# Fitting a minibinder to a bacterial L,D-transpeptidase

This site on a bacterial L,D-transpeptidase mixes tryptophan rings and other greasy groups with charged side chains and exposed backbone. A binder has to cover the former without leaving the latter stripped of water and short of partners.

Target sequence: MKYAAMALMAGMTAIGLTGPATAAQQELNGVKYNFSSQPWKLDDKFLPKTVSYTSDERPGTIIVYTRKKHLYLILGNDKAKRYGIGVGRWGFKWSGTEKITRKAKWPDWIPPPEMRQREPDLPARMKGGPDNPLGARALYLGNTLYRIHGTSQPWTIGTAVSSGCIRLRNEDVEDLYTRVKIGSKVIVK

Starting binder, 65 residues: DDEEYEELIEQLAKALDEGDEEAQERVIEKFREFAEKTKDSHLRQVAEGIVKFYNSKGFKYLFYV

The two are predicted to dock like this:
Amino acid sequence: MKYAAMALMAGMTAIGLTGPATAAQQELNGVKYNFSSQPWKLDDKFLPKTVSYTSDERPGTIIVYTRKKHLYLILGNDKAKRYGIGVGRWGFKWSGTEKITRKAKWPDWIPPPEMRQREPDLPARMKGGPDNPLGARALYLGNTLYRIHGTSQPWTIGTAVSSGCIRLRNEDVEDLYTRVKIGSKVIVK
Amino acid sequence: DDEEYEELIEQLAKALDEGDEEAQERVIEKFREFAEKTKDSHLRQVAEGIVKFYNSKGFKYLFYV
């Protein structure tokens, strides 16, 4: 009367196997995840939108409003492109002015040493890819450890959850990436 | 609701950092209760995602990037 072996097989049952493939699998560190089958809808207020926005900042400047979970790219002519973002959680909120010092597509992630001490199985370097928490693009801010980057967990956009980095959906950071340059000013409020 | 969500996120981050599995399970149950009660549909989806994915490989990375 042992059911343990059948429980593992039952965990593999019948999820999206043969229909029009709503289930795209992502492999993360050898474990397959099916994020595309999750019903997820980003709230409309966090979707990219061109808005009226008057600013003294030059076109190409990024302004981040951490409390609003919004990032604005100044376009000039009293317009900005607004993006929804995830931001630093309570103990890691920060503000300041920086410049983009590096841009990378599908960046490698180097976990902080203190994180590796707590998580000894974490690799010293994680290559870019769908498993990488930095997602599809990264914009590096000055001499800080902060970044504006994508995410493998887009369901967290619009909340405060990170250790200070600013995250966007991959498609949104890809768009932002095409619009900014090394040296672009970034203001975090 | 936003402040309650952020308090739960801090509790979860602490439990994960300390490797305290019992605390993790308690906080996850609080997220489940939050999702059932909140009127904020966006935060409900996020809390449901946390409940669904907190045991997945890579979930902890959420708090470090």

All structures and outcomes here come from computation, not experiment. Each candidate makes one or more swaps in the best binder so far, the incumbent, and its swaps carry forward only if it takes the incumbent's place.

## Glu6Asp/Asp17Asn

In binder helix 1, Glu6 forms a salt bridge with target Lys69 and touches Ala160, while Asp17 pairs with target Arg118. What if one acid is shortened and the other neutralized?

Predicted binding is about the same. Asp6 only grazes Ala160 and Asn17 hydrogen-bonds to Arg118, suggesting that the lost salt bridges contribute little.

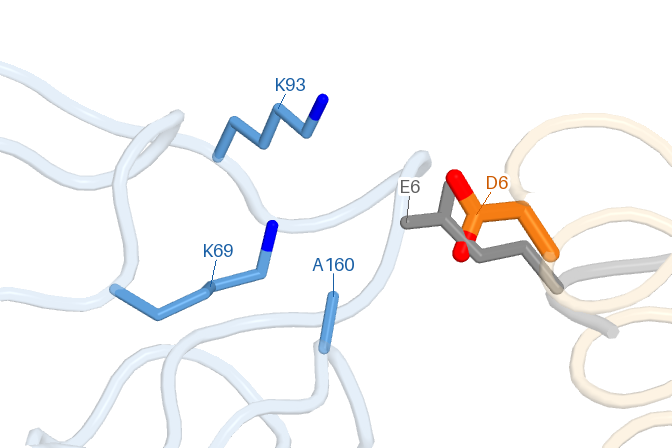
Glu6Asp, with the old side chain gray, the new one orange, and target Lys69, Lys93 and Ala160 blue. Only one of the repeated predictions is pictured each time, with dashes for its possible hydrogen bonds; the text counts only contacts that most of the models share.

## Leu62Ile

Binder Leu62, in helix 4, lies against target Gln153, Thr156 and Val161, its backbone bonded to Arg167. Does moving its branch point matter?

The candidate is predicted to bind about as well as the incumbent. Ile62 trades Val161 for target Trp155, apparently an even exchange.

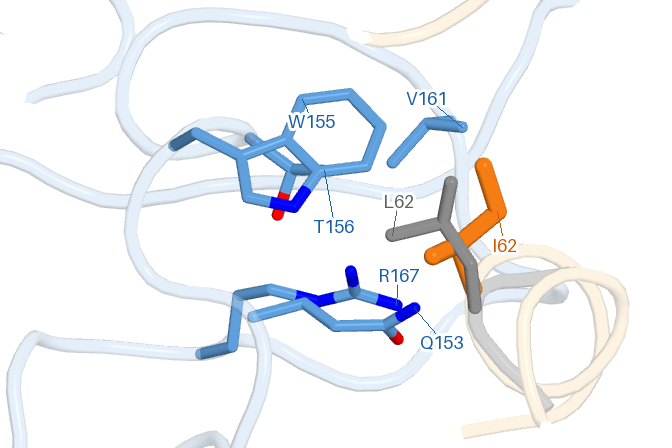
Leu62Ile among target Gln153, Trp155, Thr156, Val161 and Arg167.

## Ser56Gly/Phe63Ile

Binder loop residue Ser56 has no lasting partner, while Phe63 in helix 4 touches target Val161 and shares a backbone hydrogen bond with Ser163. What comes of shrinking both?

The prediction hardly moves. Gly56 stays free, and Ile63 leaves Val161 but bonds through its backbone to target Arg89 and Ser163, so the ring seems dispensable.

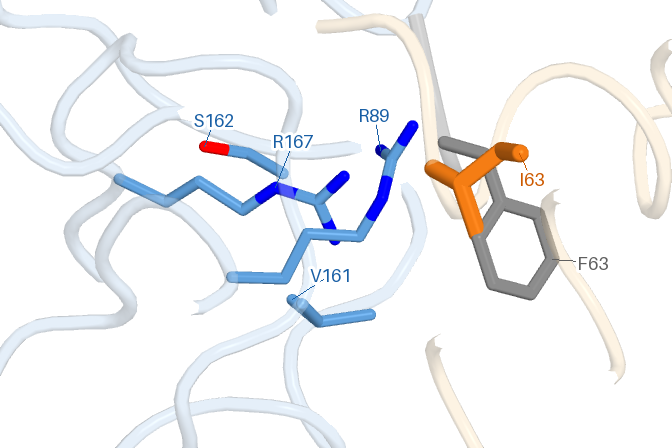
Phe63Ile near target Arg89, Val161, Ser162 and Arg167.

## Lys60Gly

Lys60, in binder helix 4, forms a salt bridge with target Glu119. What happens without its side chain?

Modelled binding holds level. Gly60 merely brushes target Met115. The lost charge pair may be worth little because water competes for both partners.

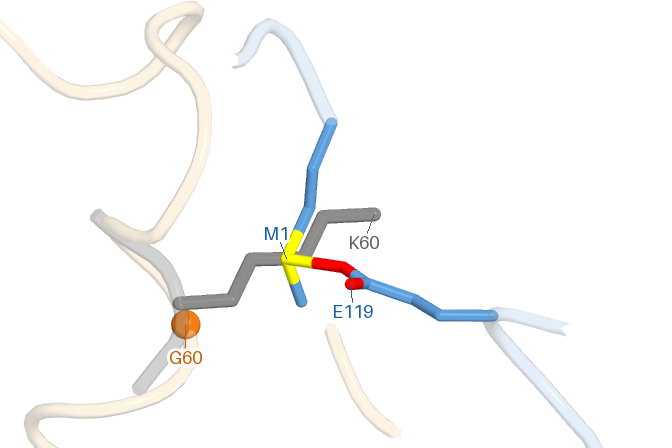
Lys60Gly with target Met1 and Glu119.

## Glu6Arg/Ile50Val

Binder Glu6 still pairs with target Lys69, and Ile50 in helix 3 leans on target Trp155. How does a charge reversal fare alongside a smaller hydrophobic residue?

Predicted binding is essentially unchanged. Arg6 lies against target Trp90, perhaps offsetting the lost salt bridge, and Val50 still reaches Trp155.

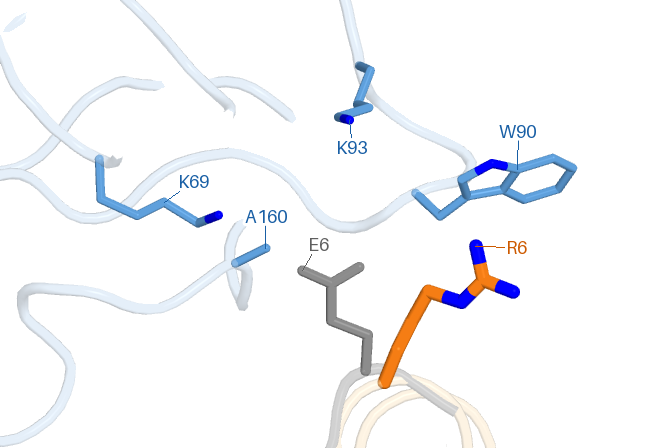
Glu6Arg with target Lys69, Trp90, Lys93 and Ala160.

## Glu6Gln/Ile50Met

What if the same binder positions, facing target Lys69 and Trp155, take a neutral amide and a flexible methionine?

This candidate is predicted to bind better and becomes the incumbent. Gln6 rests on target Trp90 and hydrogen-bonds to the Ala160 backbone, while Met50 skims Trp155 and Thr156. Arginine also reaches Trp90, without a gain, so the amide's bond is a plausible cause, but neither swap is tested alone.

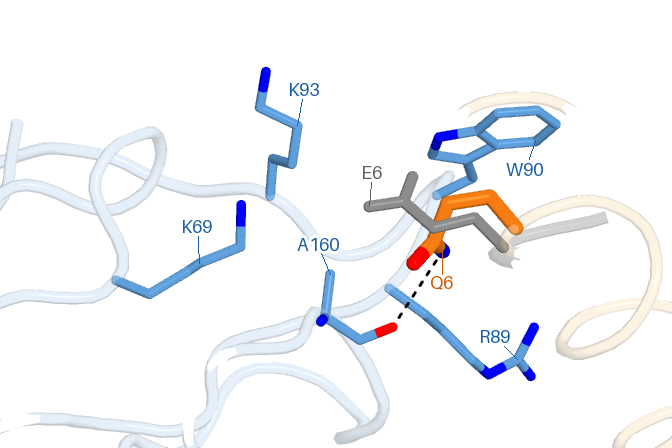
Glu6Gln with target Lys69, Arg89, Trp90, Lys93 and Ala160.

## Ile9Trp

Ile9, in binder helix 1, sits against target Arg89. What does a large aromatic ring do here?

The design is predicted to bind far worse. Trp9 touches target Val161, while binder Phe63 loses that residue and binder Phe59 loses target Trp155. The ring probably crowds helix 4 out of position.

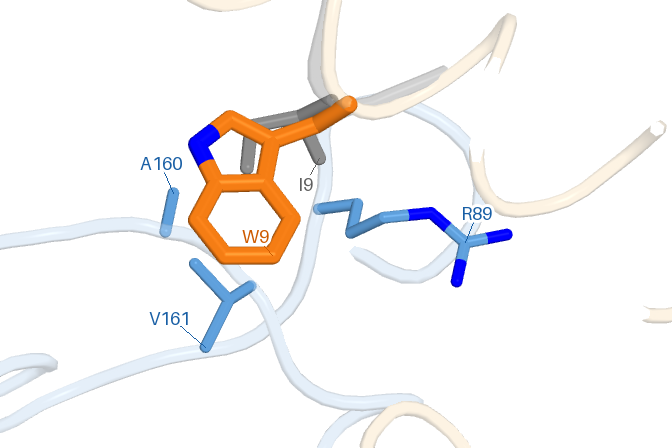
Ile9Trp beside target Arg89, Ala160 and Val161.

## Glu7Gln/His42Ser

Binder Glu7, in helix 1, touches target Trp90. His42, in helix 3, nestles among target Asp43, Phe46 and Gly158 and bonds to the Ile157 backbone. How do an amide and a small hydroxyl compare?

Predicted binding is worse. Gln7 keeps Trp90, but Ser42 offers only a hydrogen bond to Asp43. Losing the histidine's packing is the likelier cause, though the swaps are not separated.

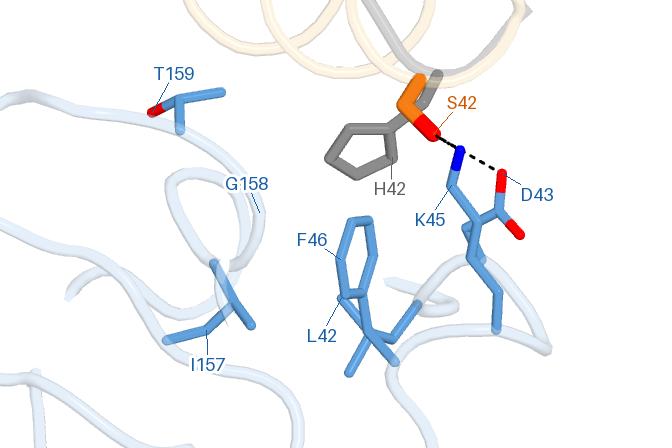
His42Ser with target residues including Asp43, Phe46, Ile157 and Gly158.

## Ala13Val/Glu21Asp

Ala13 in binder helix 1 meets target Arg89, and Glu21 in helix 2 has no regular partner. Does enlarging one and shortening the other change anything?

Very little, by prediction. Val13 still meets Arg89 and Asp21 stays unengaged, so the extra carbons seem to find nothing new.

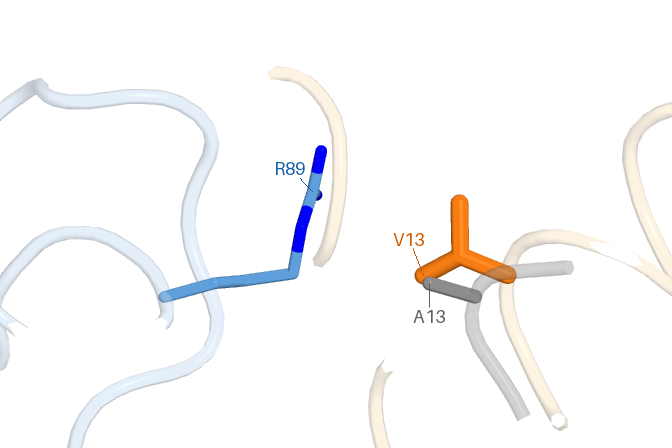
Ala13Val next to target Arg89.

## Glu3Ser/Glu25Asp

Binder Glu3, in helix 1, grazes target Trp90, while Glu25 in helix 2 makes no lasting contact. What follows from trimming them?

The candidate is expected to bind much like the incumbent. Ser3 still grazes Trp90 and Asp25 remains free, so both are probably too peripheral to matter.

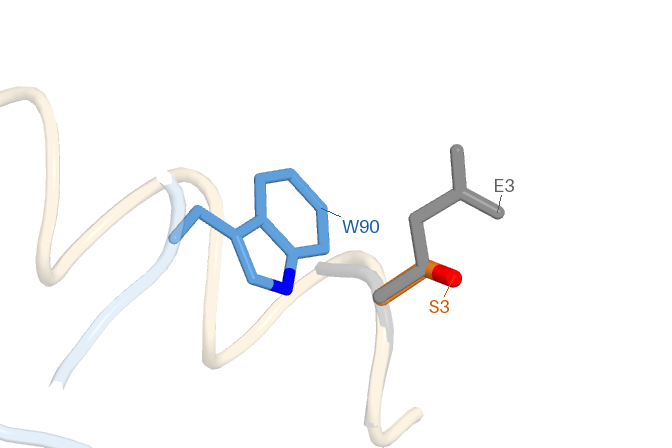
Glu3Ser near target Trp90.

## Glu21Lys/Tyr64Phe

Binder Tyr64, in helix 4, covers target Pro112 and Met115 and hydrogen-bonds to Arg118 and, through its backbone, Ser163. What if it loses its hydroxyl while the binder's unengaged Glu21 turns positive?

Computed binding stays about level. Lys21 finds no partner, and Phe64 drops those bonds but keeps the packing, suggesting that the ring matters more than the hydroxyl.

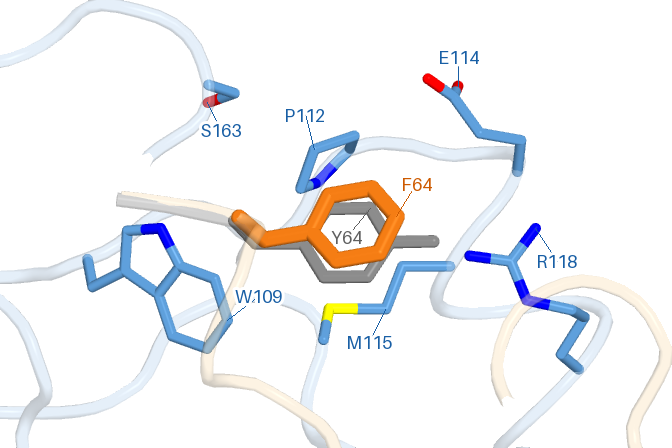
Tyr64Phe with target residues including Pro112, Met115, Arg118 and Ser163.

## Gly49Met

Gly49, in binder helix 3, scarcely reaches target Trp40 and Trp155. What does adding a long side chain do?

The result is predicted to bind better, and Met49 joins the incumbent. It lies against both tryptophans, likely filling the space beside their rings with nonpolar surface. Replacing glycine may also steady the helix.

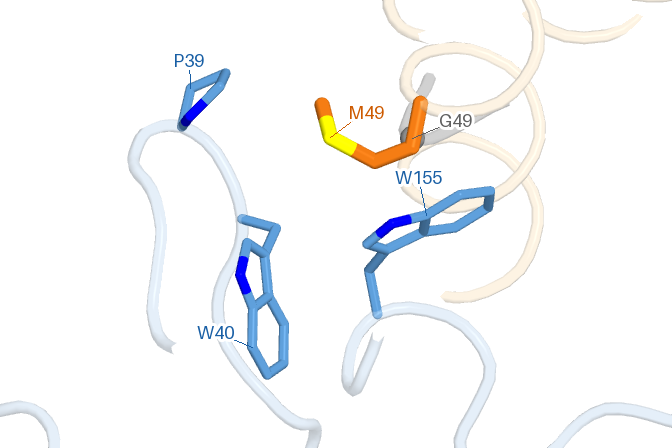
Gly49Met with target Pro39, Trp40 and Trp155.

## Asp17Ala/Lys60His

Binder Asp17 and Lys60 form salt bridges with target Arg118 and Glu119, respectively. What if both are replaced at once?

No clear change in binding is predicted. Ala17 just brushes Arg118, while His60 touches target Met115 and hydrogen-bonds to Glu119. As before, these charge pairs appear optional.

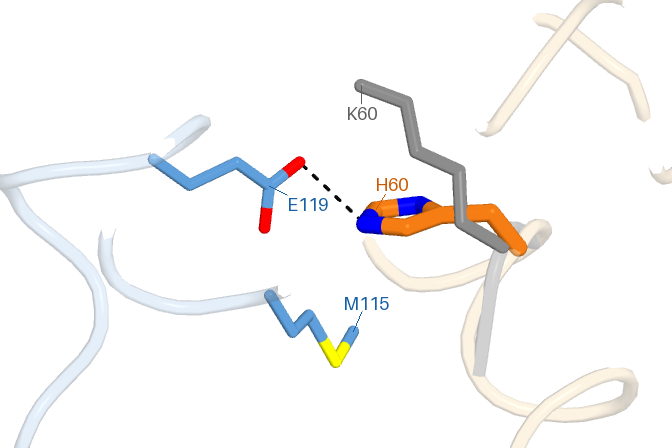
Lys60His beside target Met115 and Glu119.

## Gln6Leu/Met49Ile

Binder Gln6 touches target Trp90 and bonds to the Ala160 backbone, while Met49 spans target Trp40 and Trp155. How do branched hydrophobic residues serve in their places?

This pair is predicted to bind worse. The tryptophan contacts of both positions persist, but Leu6 cannot make the amide's bond, and binder Phe53 loses Trp155. The missing bond, isoleucine's stiffer shape or both could be responsible.

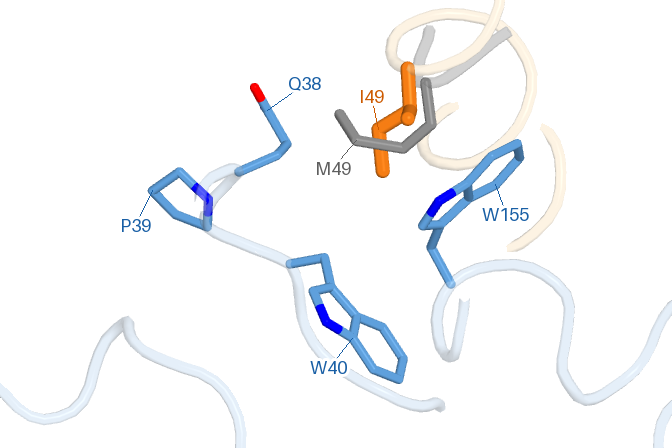
Met49Ile with target Gln38, Pro39, Trp40 and Trp155.

## Leu62Gln/Val65Ala

Binder Leu62 now touches target Gln153, Trp155 and Thr156, and the terminal Val65 sits among target Trp109, Pro133, Leu134 and His149. What if the first turns polar and the second shrinks?

The prediction is roughly a tie. Gln62 hydrogen-bonds to Gln153 and stays against Trp155, while Ala65 keeps only Trp109 and Pro133. Gains and losses may cancel.

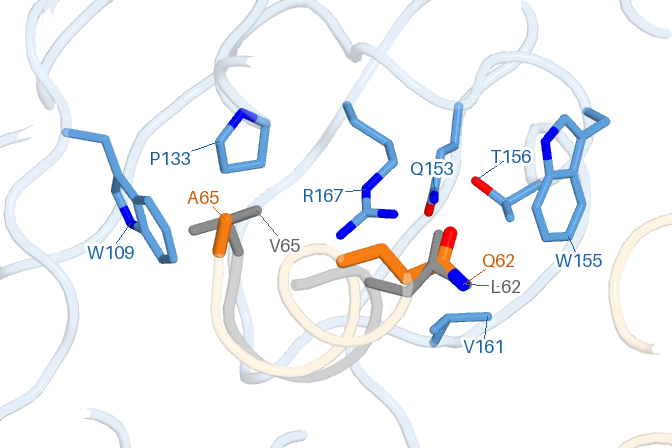
Leu62Gln/Val65Ala with target residues including Trp109, Pro133, Gln153 and Trp155.

## Tyr5Ser/Leu62Met

Tyr5, in binder helix 1, rests on target Thr159. What happens when its ring goes and binder Leu62, against target Gln153, Trp155 and Thr156, becomes unbranched?

The candidate is predicted to bind better, and both swaps are kept. Ser5 has no stable contact, while Met62 additionally reaches target Val161 and gains a backbone bond to Gln153. Methionine's flexibility may improve the fit, though removing the tyrosine could also contribute.

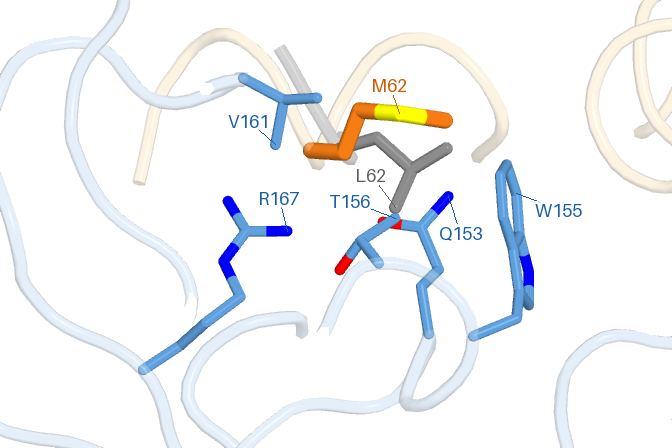
Leu62Met among target Gln153, Trp155, Thr156, Val161 and Arg167.

## Val65Thr

Binder Val65 touches target Trp109, Pro133, Leu134 and His149, its backbone bonded to Arg167. How does a similar shape bearing a hydroxyl fare?

Predicted binding is about the same, so valine stays. Thr65 loses His149 and hydrogen-bonds to target Ser163, Gly164 and Arg167, but binder Phe63 and Tyr64 give up their bonds to Ser163. The bonding seems merely redistributed.

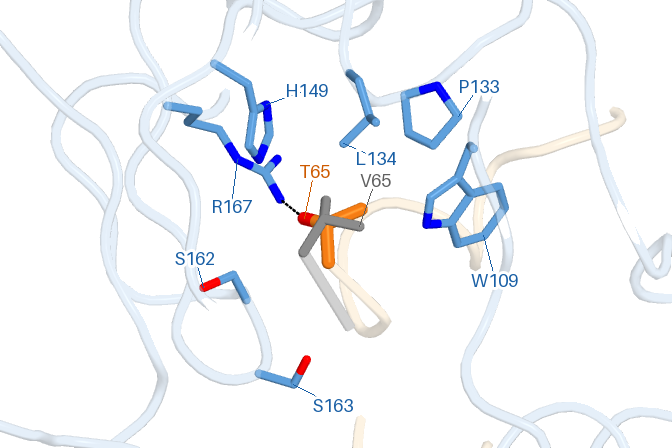
Val65Thr with target residues including Trp109, Pro133, Leu134, Ser163 and Arg167.

## The resulting design

The best design carries Tyr5Ser/Gln6, Met49, Met50 and Met62 side chains, that is, Tyr5Ser/Glu6Gln/Gly49Met/Ile50Met/Leu62Met. It is predicted to bind far better than the start, with a confidently modelled interface.

Final sequence: DDEESQELIEQLAKALDEGDEEAQERVIEKFREFAEKTKDSHLRQVAEMMVKFYNSKGFKYMFYV

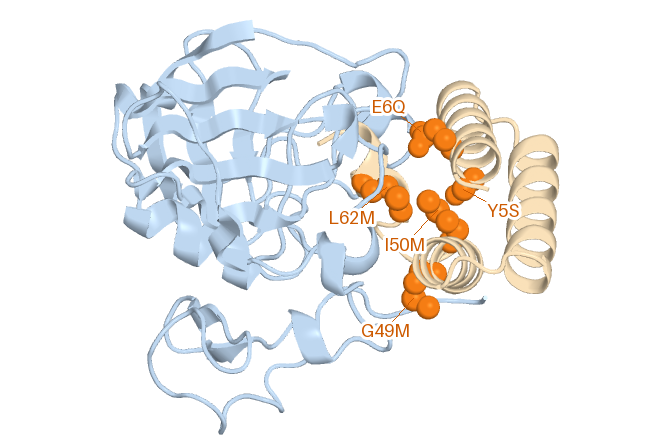
The final complex, with the target pale blue, the binder pale orange and side chains that differ from the start as orange spheres.

## What this target wants

The predictions favor flexible nonpolar side chains around target Trp40 and Trp155. Methionine at binder position 49 is the clearest case, since it helps as a lone swap, whereas Met50 and Met62 each arrive with a companion. In helix 1, the favored design uses Gln6 to combine contact with target Trp90 and a hydrogen bond to the Ala160 backbone.

Binder His42 holds the patch around target Asp43 and Phe46. At the binder's far end, Tyr61, Tyr64 and Val65 cover the surface around target Trp109, Met115 and Pro133, although Tyr61 is never varied. The nearby binder backbone bonds to target Gln153, Ser163 and Arg167.

The predictions argue most strongly against tryptophan's bulk at binder position 9. Paired swaps also caution against shrinking His42, or combining leucine at 6 with isoleucine at 49. The salt bridges and peripheral charges tested make little difference, so the predictions favor attending to shape and close fit first.